Designing an antibody against a helix-turn-helix protein

A tryptophan, with its broad aromatic ring, sits in a helix at the binding site of this helix-turn-helix protein from Alphaproteobacteria. The binder is an antibody Fv. Every structure here is computed, and each edit's effect is inferred from a modelled interface, never measured.

Target: MKPKRSKMTIPDPLLGLLSRMGSDLSAARRAQAITQDDMAGRLNVARRTLIRMERGDPTVSLGAYATAAWVLGLEERFLSGFHPGTEEGREARLALPKRVRQPAADLDF

Starting design: VH: QVQLQQSGAELAKPGASVNLSCKASGYDFTRFDMHWVKQRPGQGLEWIGYILPGLGYKSYNQQFKDKATLTADKSSSTAYMQLSRLTYEDSSVYYCARTLYLGGRFYQTLAVWGTGTTVTVSS VL: DVLMTQIPLSLPVSLGDQASISCRSSQNLQNVDGDSLLEWYLQKPGQSPKLLIYKASNRFSGVPDRFSGSGSGTDFTLKISRVEAEDLGVYYCFQSLQLPYTFGSGTKLEIK

Backbone model:
Amino acid sequence: MKPKRSKMTIPDPLLGLLSRMGSDLSAARRAQAITQDDMAGRLNVARRTLIRMERGDPTVSLGAYATAAWVLGLEERFLSGFHPGTEEGREARLALPKRVRQPAADLDF
Amino acid sequence: QVQLQQSGAELAKPGASVNLSCKASGYDFTRFDMHWVKQRPGQGLEWIGYILPGLGYKSYNQQFKDKATLTADKSSSTAYMQLSRLTYEDSSVYYCARTLYLGGRFYQTLAVWGTGTTVTVSS
Amino acid sequence: DVLMTQIPLSLPVSLGDQASISCRSSQNLQNVDGDSLLEWYLQKPGQSPKLLIYKASNRFSGVPDRFSGSGSGTDFTLKISRVEAEDLGVYYCFQSLQLPYTFGSGTKLEIK
């Protein structure tokens, strides 16, 4: 039995963006010839949970989405959304950053 | 450079078990599926299964599900395959192989092969 | 399971000849991008297999251009335009689209 979910309000425009994210996840998985069963096994989720992810279901954990991105080699792009600015070479990393970016002059106080 | 160094030859009796190792170097061991392949003497190749060390996920060819057990030790970058209840049909060379990463994508293409481990089952 | 059929099983040649090896799969090997997930490997005597061709027609890094792969869907061909002594060994096709992954039976390229 799943735990009771908190009350969450999602703006209608975001629902459309999440649906597109789910479709893009499906396309990336299929391009790499990974079946839904195989991806679900890799993530240790039920197949129906992966199907919900590929529809952009916001109630599936961020960890599941991030791990799917990691399996596909897309975690850098997936996890960069809160970065305060882009810089050359960031997308060249194969793994998550191991150290905090220097708080140089480009981070004013 | 990517290298897969496999353990030395094994001589075992029927009914025993053996543990084969595949030490990886030159890449992030946790990110790539590690496959195992069997080759009987003078015969072709058979796919056994793979493990994804970063997640511990395993996928087996059904023919080997009760024969082979795949594990990985992330701290030593070493993949293992245990073969149980050995029979004469298990006498073979066993290869580990790492998948291809190219153009930002992972493929199940076996791009790097280990040195092979010969297992001989003899009374 | 996808059955991979290689023809011929043995291919005797003279050095400098063209060689052609056929592989047929029992199922379509194209992914959603239209790429055929078929590989060719060469195993020289006493060595581990080595990747030659991926996605039916792409040469892996360091593979001489006398090797070419062609075909799509279910019918595939590996050609060697001018056989050299270092090309001798057993050639395997392999499909990486559908579990369980399967190899062809092999084609031994040998001097007549």
């Amino acid at each position: 039995m799943k735990p009771k979910r908190s009350k969450m309000t999602i703006p209608d425009p975001l629902l459309g963006l999440l649906s597109r994210m789910g479709s893009d996840l499906s396309a990336a998985r299929r391009a790499q010839a990974i079946t839904q069963d195989d991806m679900a096994g890799r993530l240790n989720v039920a197949r129906r949970t992966l199907i919900r992810m590929e529809r952009g279901d916001p109630t599936v954990s961020l960890g599941a989405y991030a791990t799917a991105a990691w399996v596909l080699g897309l975690e850098e792009r997936f996890l960069s959304g809160f970065h305060p600015g882009t810089e050359e070479g960031r997308e060249a990393r194969l793994a998550l950053p191991k150290r905090v970016r220097q708080p140089a002059a480009d981070l004013d106080f | 450079q990517v290298q897969l160094q496999q353990s030395g030859a094994e001589l075992a009796k029927p009914g025993a078990s053996v543990n084969l190792s595949c030490k990886a170097s030159g890449y992030d061991f946790t990110r790539f599926d590690m496959h195992w392949v069997k080759q009987r003497p003078g015969q072709g190749l058979e796919w056994i299964g793979y493990i994804l060390p970063g997640l511990g996920y395993k996928s087996y060819n059904q023919q080997f599900k009760d024969k082979a057990t795949l594990t990985a030790d992330k701290s030593s970058s070493t993949a293992y395959m245990q073969l149980s209840r050995l029979t004469y049909e298990d006498s073979s060379v066993y290869y580990c192989a790492r998948t291809l990463y190219l153009g930002g994508r992972f493929y199940q293409t076996l791009a790097v092969w280990g040195t092979g481990t010969t297992v001989t089952v003899s009374s | 399971d996808v059955l991979m059929t290689q023809i011929p099983l043995s291919l005797p040649v003279s050095l400098g000849d063209q060689a052609s090896i056929s592989c047929r799969s029992s199922q379509n090997l194209q992914n959603v991008d239209g790429d055929s997930l078929l590989e060719w490997y060469l195993q020289k005597p006493g060595q581990s297999p080595k990747l030659l061709i991926y996605k039916a027609s792409n040469r892996f890094s360091g593979v001489p251009d006398r090797f070419s792969g062609s075909g799509s869907g279910t019918d595939f061909t590996l050609k060697i335009s001018r056989v050299e002594a270092e090309d001798l060994g057993v050639y395997y096709c392999f499909q990486s689209l559908q579990l369980p992954y399967t190899f062809g039976s092999g084609t031994k390229l040998e001097i007549k």

Binder residues are marked HC (heavy chain) or LC (light chain) and numbered sequentially along each chain; unmarked residues are the target's. Each variant is made from and compared with the current lead, initially the starting design.

Q: What follows from HC p.Leu52Pro + HC p.Phe106Leu? The CDR-H2 leucine rests on Trp70, and the CDR-H3 phenylalanine on Leu72 and Gly73.

A: The variant comes out far behind in the prediction, with no reliable pose. Proline may distort its loop, or leucine may cover less surface than the ring did.

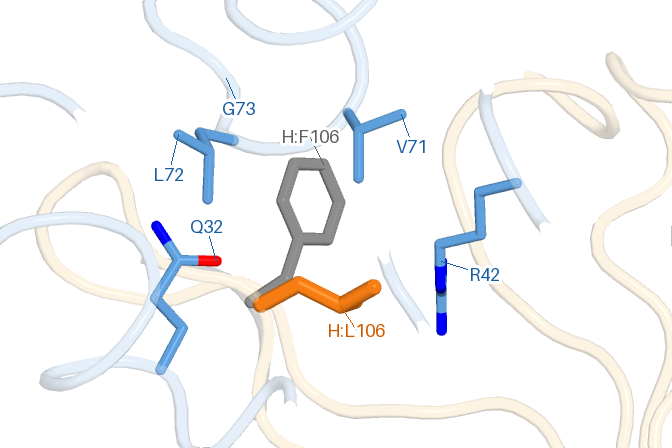
HC p.Phe106Leu overlaid on the earlier pose near Leu72 and Gly73, with the old side chain gray, the new one orange and target residues blue. In every panel, a dashed line is a polar contact in that particular model; the description keeps to bonds found in a majority of the models.

Q: How does HC p.Leu55Asp + LC p.Leu37Ile fare? HC Leu55 lies against Arg42, Thr67 and Trp70, while LC Leu37, in CDR-L1, grazes Ala33.

A: It is predicted to bind much worse and cannot be confidently placed. Burying a carboxylate beside Trp70 is plausibly costly, even near Arg42, though isoleucine may contribute.

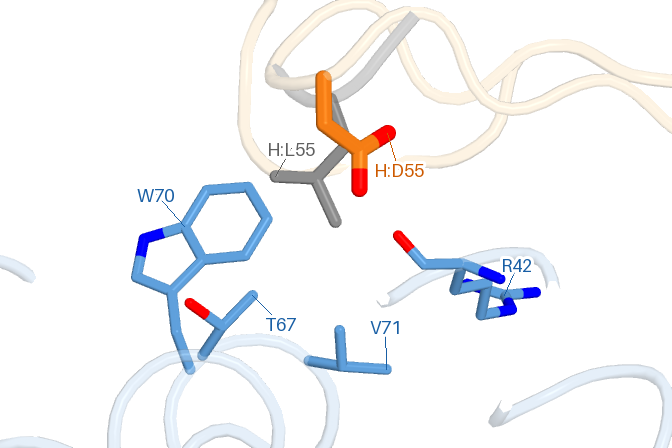
HC p.Leu55Asp overlaid on the earlier pose by Arg42, Thr67 and Trp70.

Q: What about HC p.Lys58Ser + HC p.Tyr101Lys? The CDR-H2 lysine makes no lasting contact, and the CDR-H3 tyrosine brushes Leu94.

A: This is a predicted gain and becomes the current lead. The pose shifts, HC Lys101 just reaches Asp108, and the HC Phe106 backbone hydrogen-bonds to Gln32. HC Ser58 stays clear. Lysine may suit the target's acidic tail, but neither edit is tested alone.

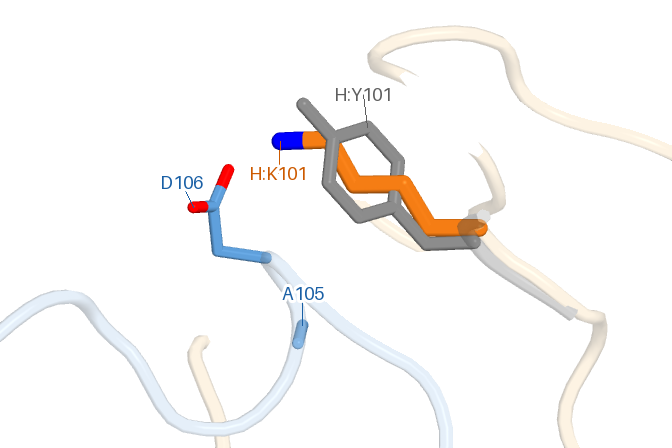
HC p.Tyr101Lys near Ala105 and Asp106, with the old binder overlaid on the new pose.

Q: What does HC p.Leu55Val do to the leucine that spans Arg42, Thr67 and Trp70?

A: It is predicted to be harmless, without displacing the current lead. Valine keeps only the Arg42 contact, suggesting that a compact nonpolar group suffices here.

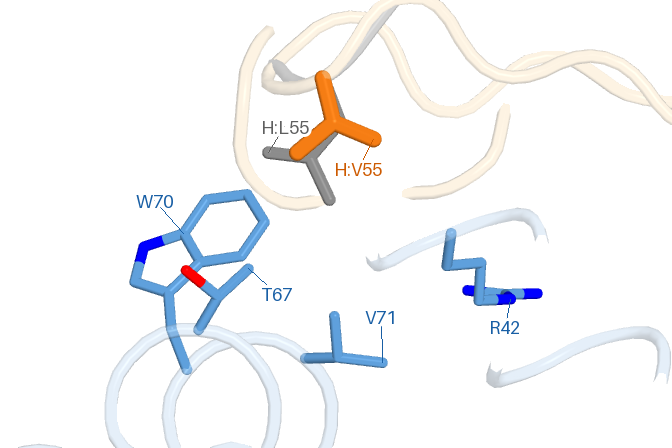
HC p.Leu55Val beside Arg42, Thr67 and Trp70.

Q: Where does HC p.Tyr27Leu + LC p.Val32Trp land? The CDR-H1 tyrosine has no stable contact, and the CDR-L1 valine sits on Arg30 and Ala31.

A: It comes out behind in the prediction. In a shifted pose, HC Leu27 skims Phe109, and LC Trp32 meets Arg30 but not Ala31. The indole may be too bulky against this helix.

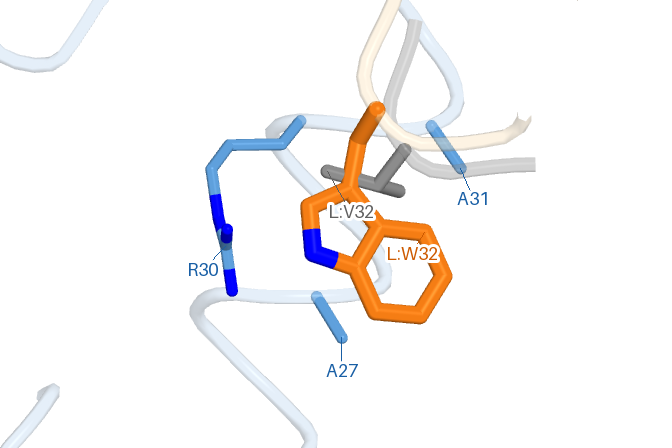
LC p.Val32Trp beside Arg30 and Ala31.

Q: What is the effect of HC p.Arg31Gly? This CDR-H1 arginine lies on Trp70, hydrogen-bonds to its backbone and forms a salt bridge with Glu75.

A: The result is a predicted loss. Glycine hardly reaches Trp70, and Gln32 loses its contacts with HC Arg105 and HC Phe106. The arginine's length and charge apparently help seat the neighbouring loop too.

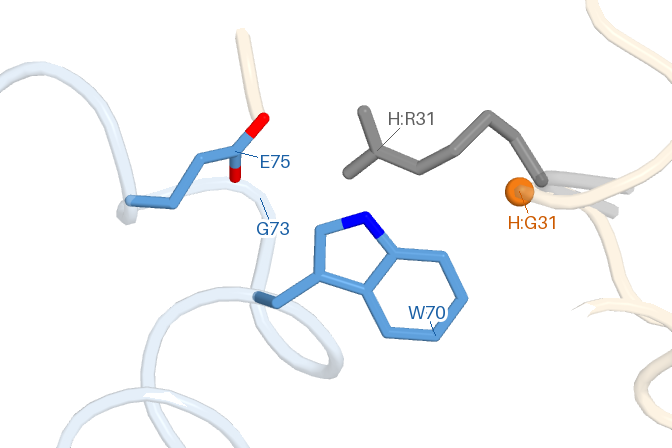
HC p.Arg31Gly near Trp70 and Glu75.

Q: How does LC p.Asn31Gln + LC p.Leu37Met compare? In CDR-L1, the asparagine contacts Ala31 and hydrogen-bonds to its backbone, while the leucine grazes Ala33.

A: The pair is predicted to bind better and becomes the current lead. LC Met37 settles onto Ala33, although LC Gln31 gives up the hydrogen bond and LC Val32 leaves Ala31. Better cover of Ala33 may outweigh those losses.

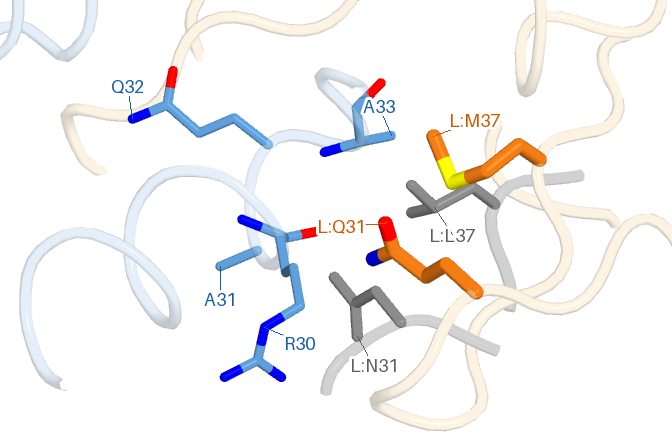
LC p.Asn31Gln + LC p.Leu37Met along Arg30, Ala31 and Ala33.

Q: What happens with HC p.Gln108Leu, at a CDR-H3 glutamine that only brushes Arg42?

A: The edit is predicted to be harmful. Leucine packs against Ala33, but the bond from the HC Phe106 backbone to Gln32 disappears. A polar side chain may fit better beside Gln32.

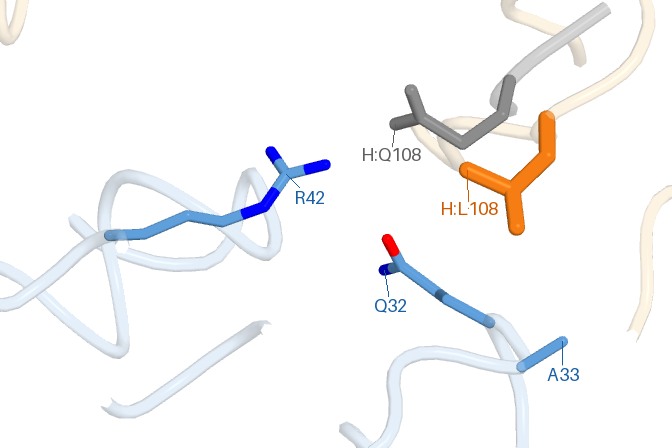
HC p.Gln108Leu among Gln32, Ala33 and Arg42.

Q: And HC p.Arg31Ala + HC p.Gln108Leu? The arginine holds Trp70 and Glu75, and the glutamine lightly touches Arg42.

A: A large predicted loss follows, leaving no trustworthy pose. This exceeds the cost of the leucine alone, probably because alanine, like glycine, cannot replace the arginine's bonds.

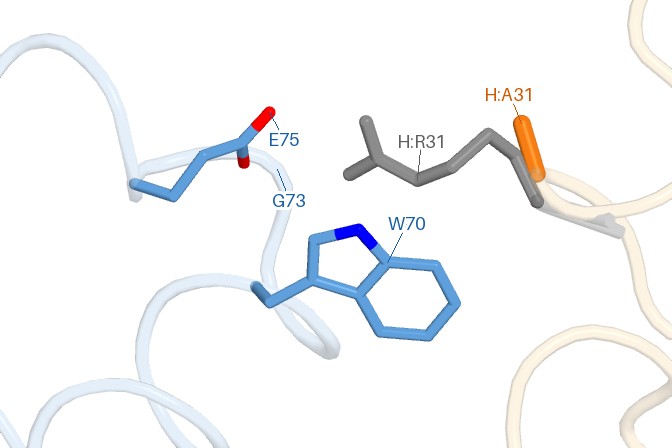
HC p.Arg31Ala overlaid on the earlier pose near Trp70 and Glu75.

Q: What comes of HC p.Tyr50Trp + LC p.Phe60Trp? The CDR-H2 tyrosine hydrogen-bonds to Asp38 and Arg42 and leans on the latter; the CDR-L2 phenylalanine has no regular contact.

A: The variant is predicted to bind worse. HC Trp50 still leans on Arg42 but bonds to neither residue, and LC Trp60 stays clear. LC Met37 leaves Ala33, and LC Leu99 leaves Asp38. The missing hydroxyl is a likely cause.

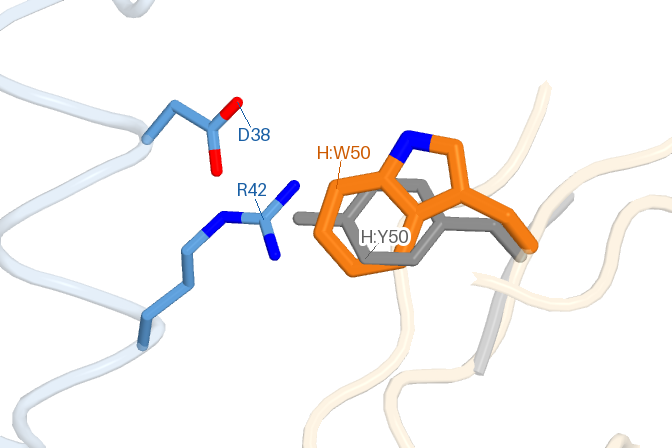
HC p.Tyr50Trp facing Asp38 and Arg42.

Q: How about HC p.Tyr50Arg + HC p.Gly103Arg? The tyrosine bridges Asp38 and Arg42, and the CDR-H3 glycine skims Asp106.

A: These edits come out far behind in the prediction, with no dependable pose. Despite the nearby aspartates, HC Arg50 could repel Arg42, and losing glycine could strain CDR-H3.

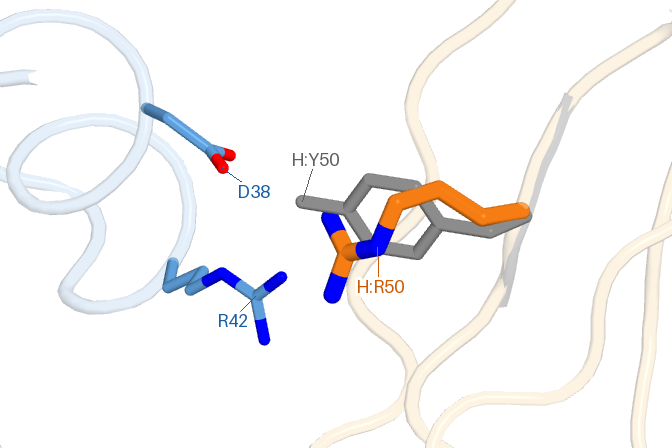
HC p.Tyr50Arg overlaid on the earlier pose by Asp38 and Arg42.

Q: What does HC p.Leu55Tyr + LC p.Leu99Tyr bring? The first leucine nestles among Arg42, Thr67 and Trp70; the second, in CDR-L3, rests on Asp38.

A: Predicted binding is far worse, and the pose is uncertain. Either ring may overcrowd a space that accommodates leucine.

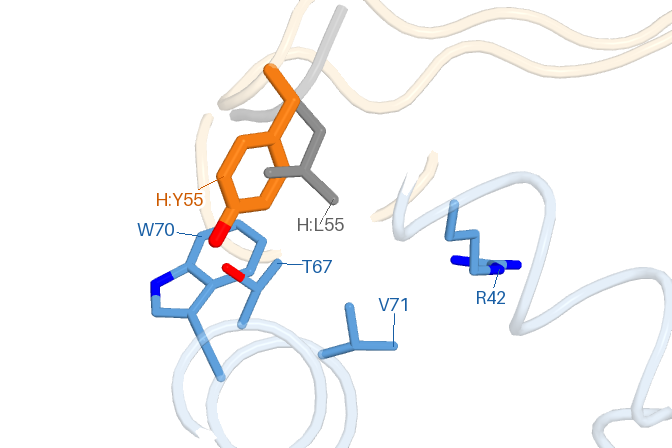
HC p.Leu55Tyr overlaid on the earlier pose among Arg42, Thr67 and Trp70.

Q: What is the outcome of LC p.Tyr101Arg, where a CDR-L3 tyrosine grazes Asp38?

A: It is predicted to be helpful and joins the current lead. The arginine merely brushes Ala33, but HC Gln108 now packs there and hydrogen-bonds to the Gln32 backbone, while HC Phe106 loses its bond to Gln32. The benefit seems indirect.

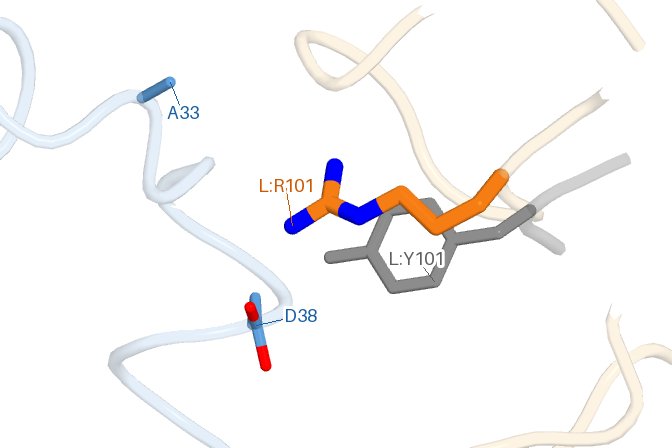
LC p.Tyr101Arg near Ala33 and Asp38.

Q: What results from HC p.Leu55Val + LC p.Gln31Asn? The leucine meets Arg42, Thr67 and Trp70; the glutamine now contacts Ala31 and bonds to its backbone.

A: The prediction is about level, so the current lead stands. Valine again keeps only Arg42, and asparagine retains the backbone bond. As the pose shifts, HC Leu52 gains Arg42 and HC Tyr57 bonds to Asp38, while HC Gln108 and LC Met37 leave Ala33 and LC Leu99 leaves Asp38. These changes may cancel.

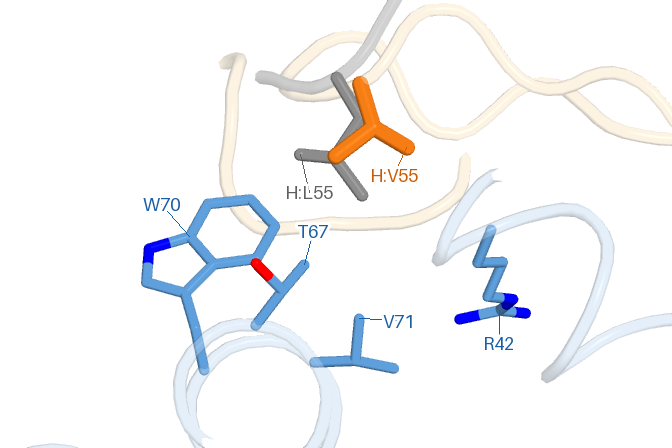
HC p.Leu55Val next to Arg42, Thr67 and Trp70.

Q: How does LC p.Asp33Asn + LC p.Met37Phe perform? The CDR-L1 aspartate skims Ala31, and the methionine covers Ala33.

A: It comes out ahead in the prediction, becoming the current lead. LC Asn33 still skims Ala31, and LC Phe37 covers Ala33. LC Gln31 now lies on Arg30 and bonds to its backbone, and HC Phe106 regains its Gln32 bond. The rigid ring or the removed charge may settle the loop.

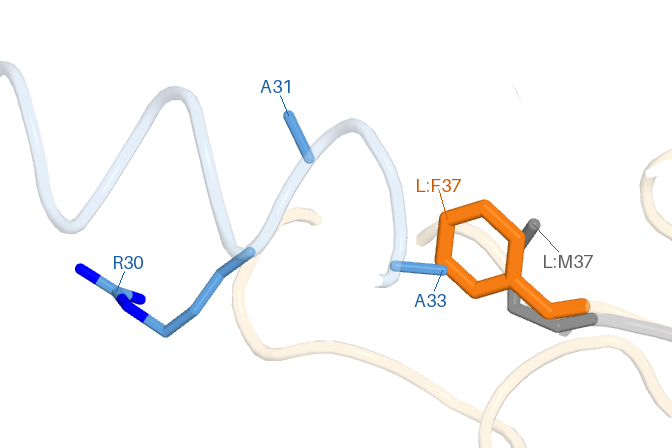
LC p.Met37Phe near Arg30, Ala31 and Ala33.

Q: What does HC p.Tyr27Trp do, at a tyrosine now grazing Phe109?

A: Predicted binding is essentially unchanged, and the edit is not kept. Tryptophan finds no lasting contact, so this position seems peripheral.

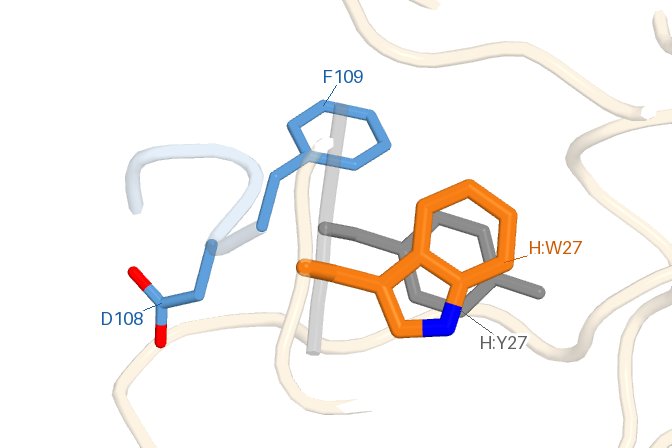
HC p.Tyr27Trp near Asp108 and Phe109.

The best design overall carries HC p.Lys58Ser + HC p.Tyr101Lys + LC p.Asn31Gln + LC p.Asp33Asn + LC p.Leu37Phe + LC p.Tyr101Arg. It has a confidently modelled interface and is predicted to bind far better than the start.

Final design: VH: QVQLQQSGAELAKPGASVNLSCKASGYDFTRFDMHWVKQRPGQGLEWIGYILPGLGYSSYNQQFKDKATLTADKSSSTAYMQLSRLTYEDSSVYYCARTLKLGGRFYQTLAVWGTGTTVTVSS VL: DVLMTQIPLSLPVSLGDQASISCRSSQNLQQVNGDSFLEWYLQKPGQSPKLLIYKASNRFSGVPDRFSGSGSGTDFTLKISRVEAEDLGVYYCFQSLQLPRTFGSGTKLEIK

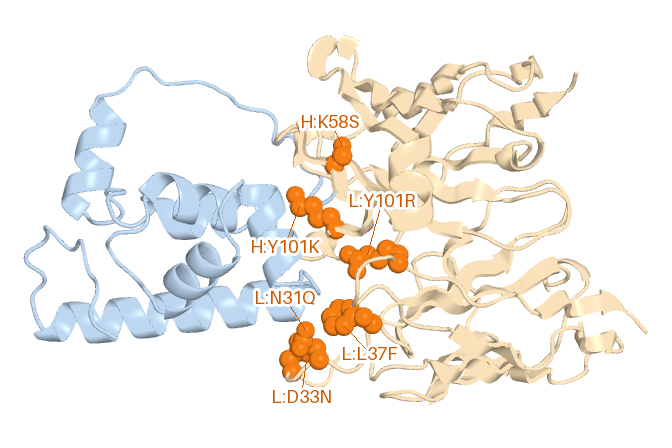
The whole final complex, with the target pale blue, the binder pale orange and side chains that differ from the start as orange spheres.

The predictions favor keeping the heavy-chain core. HC Arg31 supplies a long, positive side chain for Trp70 and Glu75. HC Tyr50 offers a hydroxyl to Asp38 and Arg42, with HC Asp33 forming a salt bridge to Arg42. HC Leu52 and HC Phe106 provide nonpolar cover for Trp70 and Leu72, and HC position 55 accepts leucine or valine.

Around that core, they favor polar HC Gln108 beside Gln32, an amide at LC position 31 for the backbone of Arg30 or Ala31, and arginine at LC position 101. Phenylalanine at LC position 37 over Ala33 and lysine at HC position 101 by Asp108 are supported only as parts of pairs.

They disfavor shortening HC Arg31 or putting leucine at HC position 108. On less certain evidence from paired edits, they also disfavor replacing HC Tyr50, proline at HC position 52, leucine at HC position 106, aspartate or tyrosine at HC position 55, and bulky rings at LC positions 32 and 99.